# A minibinder against an ArsR-type helix-turn-helix domain

A proline in one of the target's helices marks this site, with nonpolar side chains beside it and arginines and lysines around them. The target is a bacterial HTH arsR-type domain-containing protein, and the binder has 69 residues. All structures and outcomes here are model predictions, and none is an experimental result.

Target sequence: MLCELHADMCKIFSHPVRLRILGALRDGEECVKEIARKLGVGFGTVSPHLLMMKRRGVLLSRKDANRIYYRLAAPRMLEAFDLIRDILSERIRKQAQIVGGTRS

Starting binder sequence: SSEEEEEDEGDAEAYEEMERKMDRHYDRIDAAMEEALAKASSGGSEEEIAAIYQATNDAYDQVVEEFAQ

Predicted structure:
């Protein structure tokens, strides 16, 4: 049970656009227009991801005036993904040394 | 004061229309998942339950891909 729920949660974040949305919400909530701007993409690209993440409970929304704002339901999720990012960065750096370094 | 509270009705309307269209798909997907889980709870295995969640997750991603530009 817990492993299946954990895998399901990871599946939600197994897309580069959704990982970038996670990063865009690091400092708190943002409206859709600002999220799209931060990602450098149009509304048509980002909106379906936001709506799916909201439907699945990883994002919360609120309406204020004529804007829709999104925030992370569990902000501590960023700590987990920052650790994963750190591990991947180290791995890429080590691979670049192997490819670029010659021991001839 | 009655300043122009204007409306960027084009963006808001398009966003709300997209949400309605996607929610129709998600309602159908959720209903199918609930029906499958109900049948599985009357004797289904752990593997059968896991397969239902996997198929549902795949269907959710498929909707995103159809709507993303």
């Amino acid at each position: 049970m817990l492993c299946e729920l954990h895998a399901d949660m990871c599946k939600i974040f197994s897309h580069p656009v959704r990982l970038r949305i996670l990063g865009a919400l690091r400092d708190g909530e943002e409206c859709v227009k600002e999220i799209a701007r931060k990602l450098g993409v149009g509304f048509g690209t980002v909106s379906p991801h936001l709506l799916m993440m909201k439907r699945r409970g990883v994002l919360l929304s609120r309406k204020d005036a004529n804007r829709i704002y999104y925030r992370l339901a569990a902000p501590r999720m960023l700590e987990a993904f920052d650790l994963i990012r750190d591990i991947l960065s180290e791995r890429i750096r080590k691979q670049a040394q192997i490819v670029g370094g010659t021991r001839s | 004061s009655s300043e122009e509270e204007e409306e960027d009705e084009g963006d808001a309307e398009a966003y709300e229309e997209m949400e309605r269209k996607m929610d129709r798909h998600y309602d159908r997907i959720d209903a199918a998942m609930e029906e499958a889980l109900a049948k599985a709870s009357s004797g289904g295995s752990e593997e059968e339950i896991a397969a239902i969640y996997q198929a549902t997750n795949d269907a959710y991603d498929q909707v995103v891909e159809e709507f993303a530009q």

That proline is the target's Pro48. The binder lays its second and third helices across it, with Met18, Met22, Val64, Phe67 and Ala68 in contact. Each round substitutes residues in the working design, meaning the best binder so far.

## The contacts around Pro48 and their polar border

Round 1. With Phe67Arg/Ala68Ile, predicted binding comes out weaker than for the starting design. Both original residues, at the binder's C-terminal end, rest on the target's Pro48, and the variant has no reliable placement. Arginine may cover a proline ring less well than phenylalanine does, though the isoleucine could also contribute.

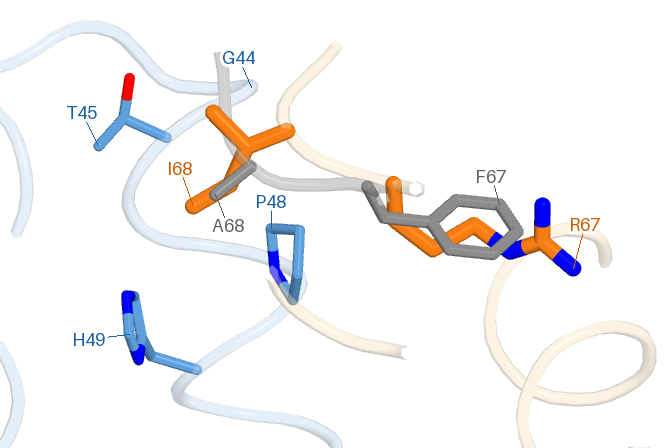
Phe67Arg/Ala68Ile near Gly44, Thr45, Pro48 and His49, with old side chains gray, new ones orange and target residues blue. Throughout, dashed lines are the polar contacts of just the one model drawn; the description keeps to bonds found in a majority of the models.

Round 2. Predicted binding under Glu19Leu/Ala68Thr is severely impaired. The binder's Glu19, in the second helix, lies against the target's Leu51 and forms a salt bridge with its Lys54. Leucine cannot supply that charge, and threonine brings a hydroxyl toward Pro48. The new pose is too uncertain to show which matters.

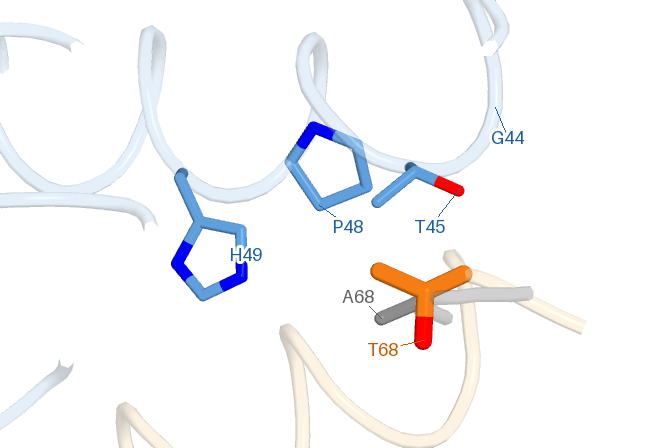
Ala68Thr beside the target's Gly44, Thr45, Pro48 and His49.

Round 3. With Asn57Glu/Asp61Gln in place, the modelled binder plausibly binds much worse. In its third helix, Asn57 touches the target's Lys11 and hydrogen-bonds to Arg56, while Asp61 pairs with the target's Arg18. No dependable pose remains. Net charge is unchanged, so the position and reach of these polar groups may be what counts.

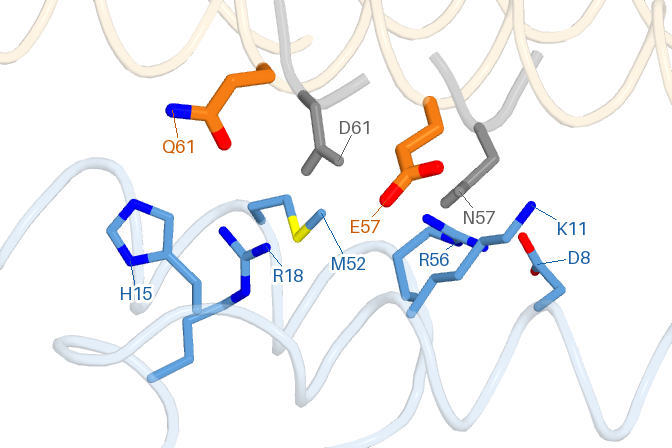
Asn57Glu/Asp61Gln among the target's Asp8, Lys11, His15, Arg18, Met52 and Arg56.

Round 4. Tyr53Phe/Phe67Lys probably impairs binding severely, according to the prediction. The binder's Tyr53 only grazes the target's Asp8 and loses just a hydroxyl, whereas lysine removes an aromatic ring from Pro48. The second change looks the likelier cause, but the unresolved pose cannot confirm it.

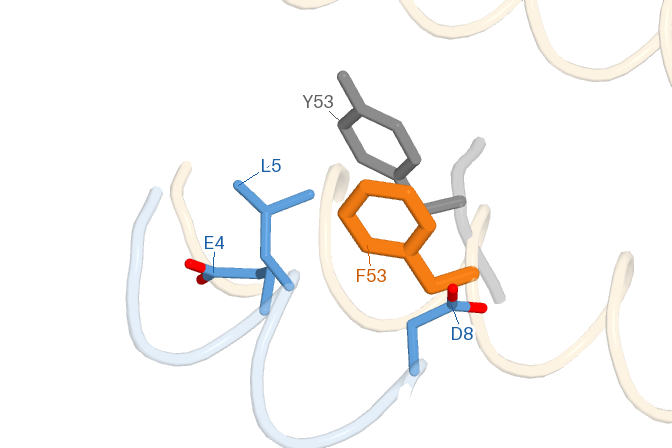
Tyr53Phe near the target's Glu4, Leu5 and Asp8.

Round 5. Against the working design, Met18Trp/Asp61Gln ranks far lower for predicted binding. The binder's Met18 fits against the target's Ser47, Pro48 and Leu51, where a rigid indole may be too bulky. Glutamine again removes the charge facing the target's Arg18, and the variant finds no settled position.

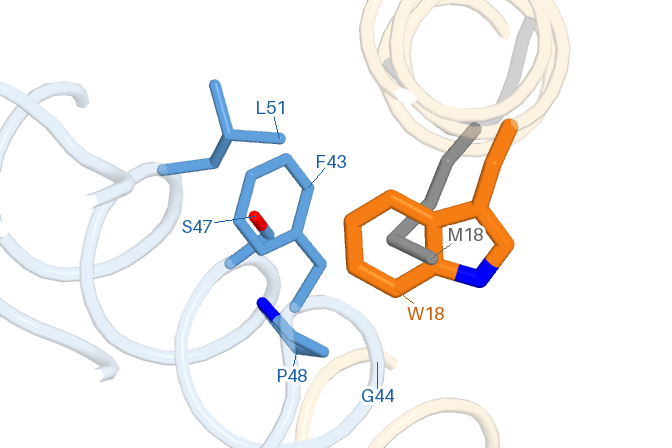
Met18Trp beside the target's Phe43, Gly44, Ser47, Pro48 and Leu51.

Round 6. Given Met18Phe/Glu46Tyr, predicted binding drops sharply. The binder's Glu46, in the third helix, hardly reaches the target's Met1, so suspicion falls on the better-connected Met18. A flexible methionine may follow the surface in a way a flat ring cannot, although no trustworthy pose shows this.

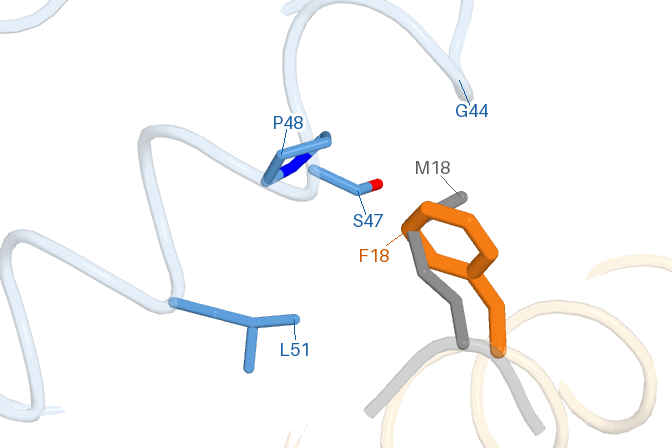
Met18Phe beside the target's Gly44, Ser47, Pro48 and Leu51.

Round 7. With Met18Ser/Ala68Arg, computed binding comes out far weaker, and the placement is uncertain. Serine gives up most of the nonpolar surface that meets the target's Pro48 and Leu51, while arginine puts a long, charged chain by the proline. Both larger and smaller replacements for the binder's Met18 have now fared poorly, always alongside another substitution.

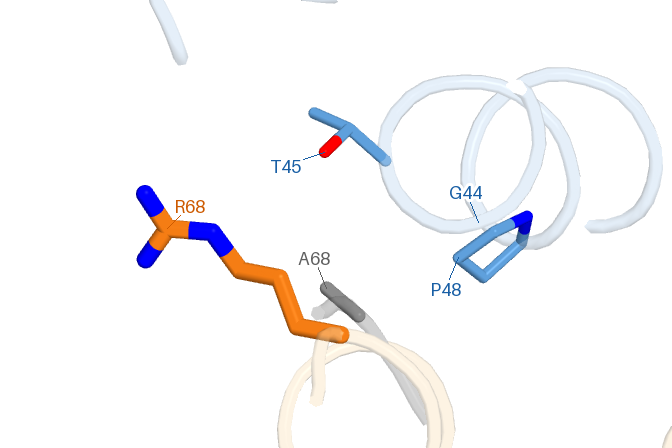
Ala68Arg near the target's Gly44, Thr45 and Pro48.

Round 8. Predicted binding under Asp30Glu/Val64Asn is greatly impaired. The binder's Asp30, in the second helix, pairs with the target's Arg55, and glutamate keeps that charge at greater length. Val64, in the third, nestles against the target's Pro48, His49 and Met52, where an amide could be costly to bury. The model cannot place this variant with confidence.

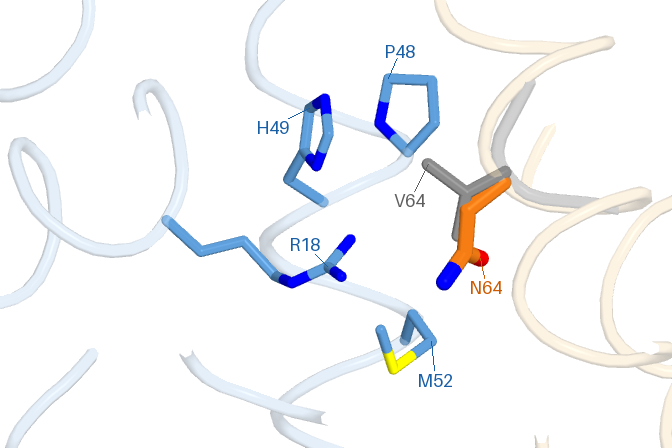
Val64Asn, laid onto the earlier design's pose, with the target's Arg18, Pro48, His49 and Met52.

Round 9. Carrying Asp30Ser/Phe67Asp, the binder is expected to bind much worse. Serine gives up the salt bridge to the target's Arg55, and aspartate replaces the ring on Pro48. No clear pose emerges. Charges of either sign at binder position 67 have accompanied losses, which suggests that its nonpolar surface matters.

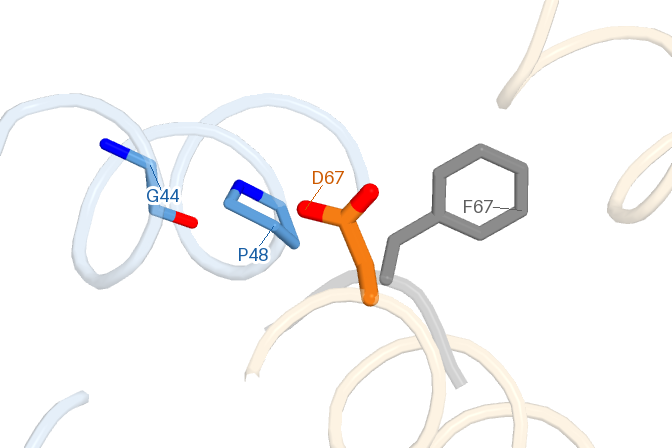
Asp30Ser/Phe67Asp, shown at position 67 with the target's Gly44 and Pro48.

Round 10. Tyr26Leu/Val64Phe probably weakens modelled binding a great deal. The binder's Tyr26, in the second helix, lies on the target's Met52 and Arg55, and leucine offers them no aromatic face. Phenylalanine stays nonpolar but may overfill the space valine occupies. With the pose in doubt, both explanations remain open.

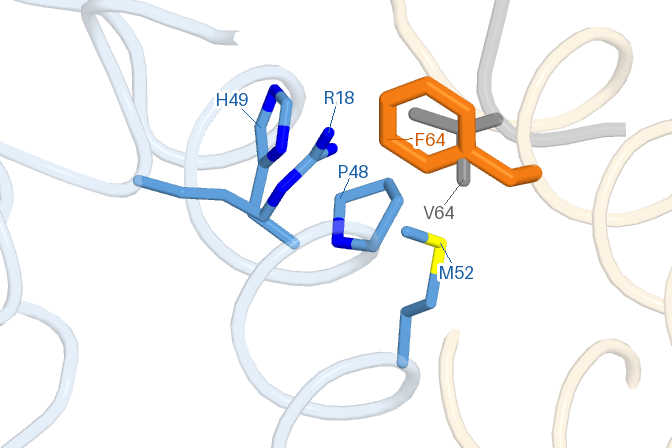
Val64Phe among the target's Arg18, Pro48, His49 and Met52.

## The target's Arg55 and the neighbouring helical surface

Round 11. Against the working design, Asp23Asn/Thr56His ranks far higher for predicted binding. The binder's Asp23 forms a salt bridge with the target's Arg55, which asparagine only brushes. Thr56 has no lasting contact, and histidine just reaches the target's Arg56. Elsewhere, binder Tyr60 gains a hydrogen bond to Arg55, binder Glu7 pairs with the target's Lys33, and binder Asp8 meets its Asn66.

The substituted residues' own contacts do not explain the gain. Since the binder's Asp27 and Asp30 already serve Arg55, Asp23 may be surplus charge. Both substitutions enter the working design.

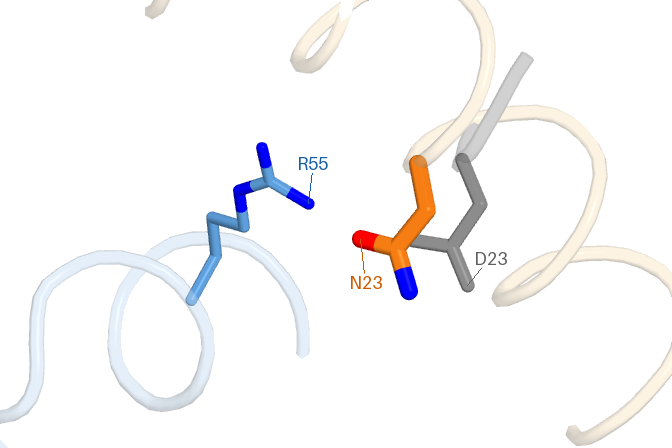
Asp23Asn beside the target's Arg55.

Round 12. Given Glu19Ile/Val64Arg, predicted binding falls steeply and the pose becomes unreliable. Isoleucine cannot pair with the target's Lys54. Arginine brings bulk and charge to the patch at Pro48, His49 and Met52, close to the target's own Arg18, so crowding or repulsion is plausible.

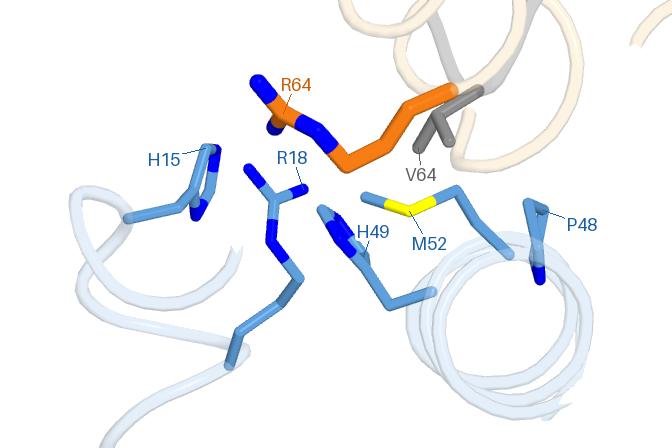
Val64Arg, laid onto the earlier design's pose, with the target's His15, Arg18, Pro48, His49 and Met52.

## The outer edges and the Pro48 patch

Round 13. With Glu16Pro/Ala50Ile, predicted binding comes out far weaker. The binder's Glu16 forms a salt bridge with Lys63 on a target strand, while proline makes no stable contact. Isoleucine, like the alanine before it, only skims the target's Glu4. Binder Glu7 and Asp8 also lose the target's Lys33 and Asn66. Proline may disturb the second helix, as it lacks a backbone hydrogen-bond donor.

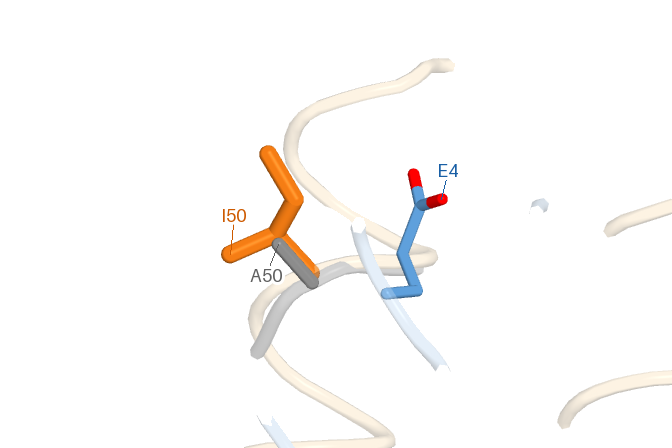
Ala50Ile near the target's Glu4.

Round 14. Predicted binding under Asp11Ser/Glu16Ala is roughly preserved. The binder's loop residue Asp11 scarcely meets the target's Phe43, and neither new residue holds a contact. The links to the target's Lys63, Lys33 and Asn66 disappear again, while binder Asn57 gains a hydrogen bond to the target's Asp8. Those lost links therefore seem insufficient to explain round 13, which points toward its proline or isoleucine. The working design stays unchanged.

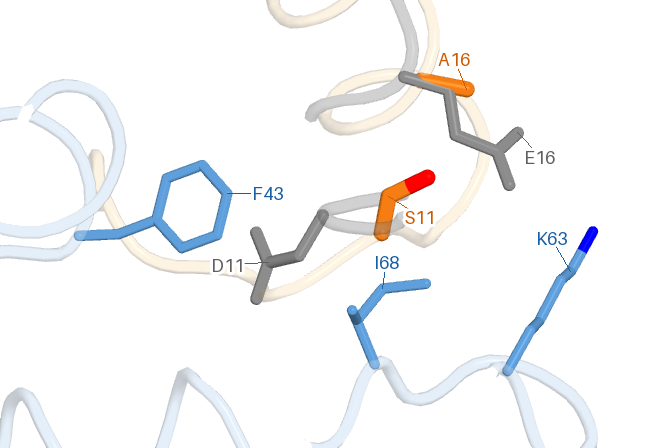
Asp11Ser/Glu16Ala with the target's Phe43, Lys63 and Ile68.

Round 15. With Glu19Tyr/Val64Ser in place, the modelled binder plausibly binds far worse and has no convincing pose. Tyrosine drops the charge facing the target's Lys54, and serine offers little nonpolar surface to Pro48 and Met52. Every replacement at either binder position has accompanied a large loss, though none appears alone.

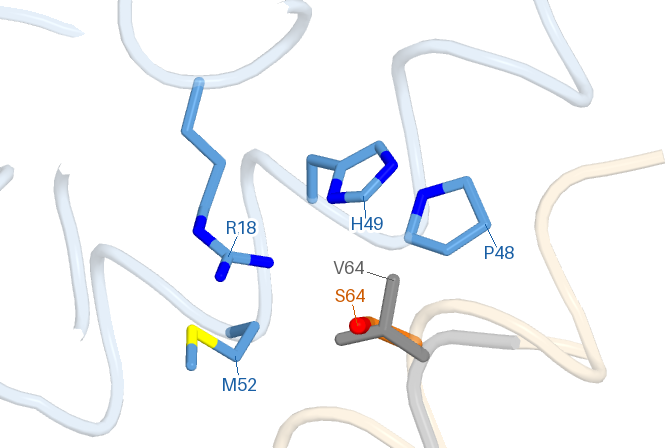
Val64Ser among the target's Arg18, Pro48, His49 and Met52.

## The target's first helix

Round 16. Tyr53Arg/Gln54Glu probably improves binding, the model predicts. In the working design, binder Tyr53 rests on the target's Glu4 and Leu5. Arginine keeps the Glu4 contact and adds a salt bridge to the target's Asp8. Binder Gln54 barely reaches the target's Lys11, whereas glutamate pairs with it.

Binder Asn57 also gains a hydrogen bond to the target's Asp8, while the binder's own Asp8 leaves Asn66. Matching the charges along this helix is a reasonable explanation, and the pair is carried forward together.

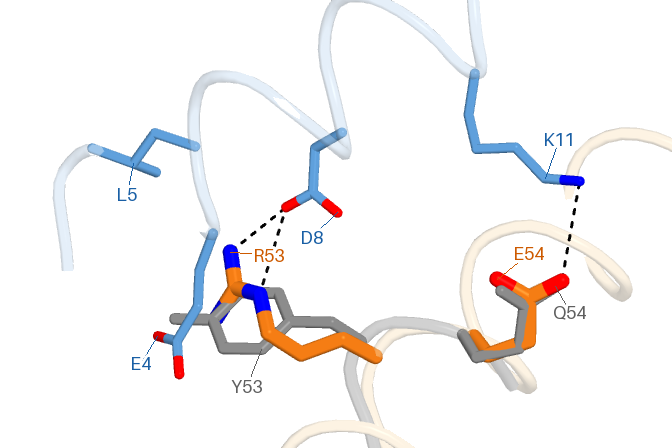
Tyr53Arg/Gln54Glu facing the target's Glu4, Leu5, Asp8 and Lys11.

## The target's strands and connecting loop

Round 17. Against the working design, Gly10Phe/Ala68Val ranks higher for predicted binding. The binder's loop residue Gly10 has no consistent contact. Phenylalanine settles against the target's Val32, Phe43, Arg67 and Ile68, with a backbone hydrogen bond to Asn66. Binder Ala12 also gains a backbone hydrogen bond to Asn66 and touches Ile68. In exchange, binder Asp8 loses salt bridges to the target's Lys33 and Arg67, and binder Glu9 leaves Asn66.

At the binder's other end, Ala68 by now only grazes the target's Gly44, Thr45 and Pro48, while valine sits against the proline. The ring's broad new contact suggests it anchors the loop, but its share cannot be separated from valine's. Both are kept.

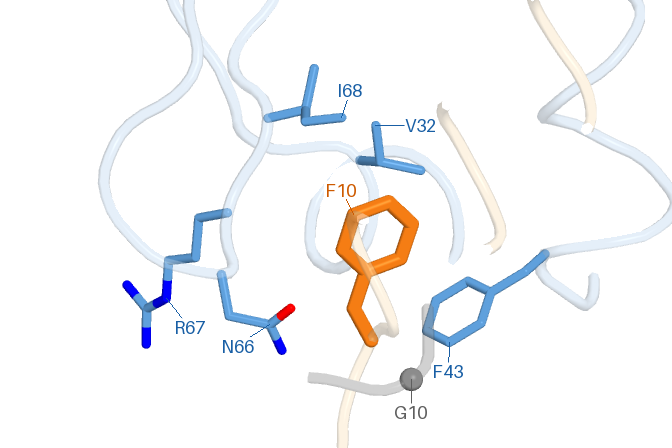
Gly10Phe, with the old binder laid onto the new pose, among the target's Val32, Phe43, Asn66, Arg67 and Ile68.

## What the target wants from a binder

The best design carries Gly10Phe/Asp23Asn/Tyr53Arg/Gln54Glu/Thr56His/Ala68Val. Its predicted binding is far better than that of the start, and its interface is modelled with confidence.

Final binder sequence: SSEEEEEDEFDAEAYEEMERKMNRHYDRIDAAMEEALAKASSGGSEEEIAAIREAHNDAYDQVVEEFVQ

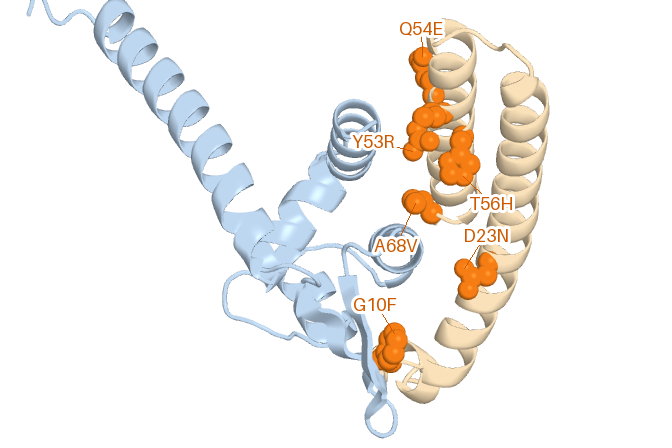
The whole final complex, with the target pale blue, the binder pale orange and side chains that differ from the start as orange spheres.

The predictions favor close nonpolar packing over the target's Pro48, Leu51 and Met52. On the binder, that means flexible methionines at 18 and 22, compact valines at 64 and 68, and aromatic rings at 26, 60 and 67. Binder Phe10 and Tyr15 extend this surface to the target's Val32 and Ile68, with Tyr15 also hydrogen-bonding to its Tyr70.

Around that core, they favor well-placed charges. Binder Glu19 meets the target's Lys54, Asp27 and Asp30 meet Arg55, Asp61 meets Arg18, and Arg53 meets Asp8, supported by hydrogen bonds from binder Asn57. Not every salt bridge appears necessary: those from binder positions 16 and 23 can go without a net predicted loss, and the one from Glu54 is not among the final design's main contacts.

The predictions argue against a charge at binder position 67, polar or bulky residues at 64, aromatic rings or serine at 18, removing the acid at 19 or 61, and proline within the second helix. Because every substitution comes paired with another, each preference is an inference about its position.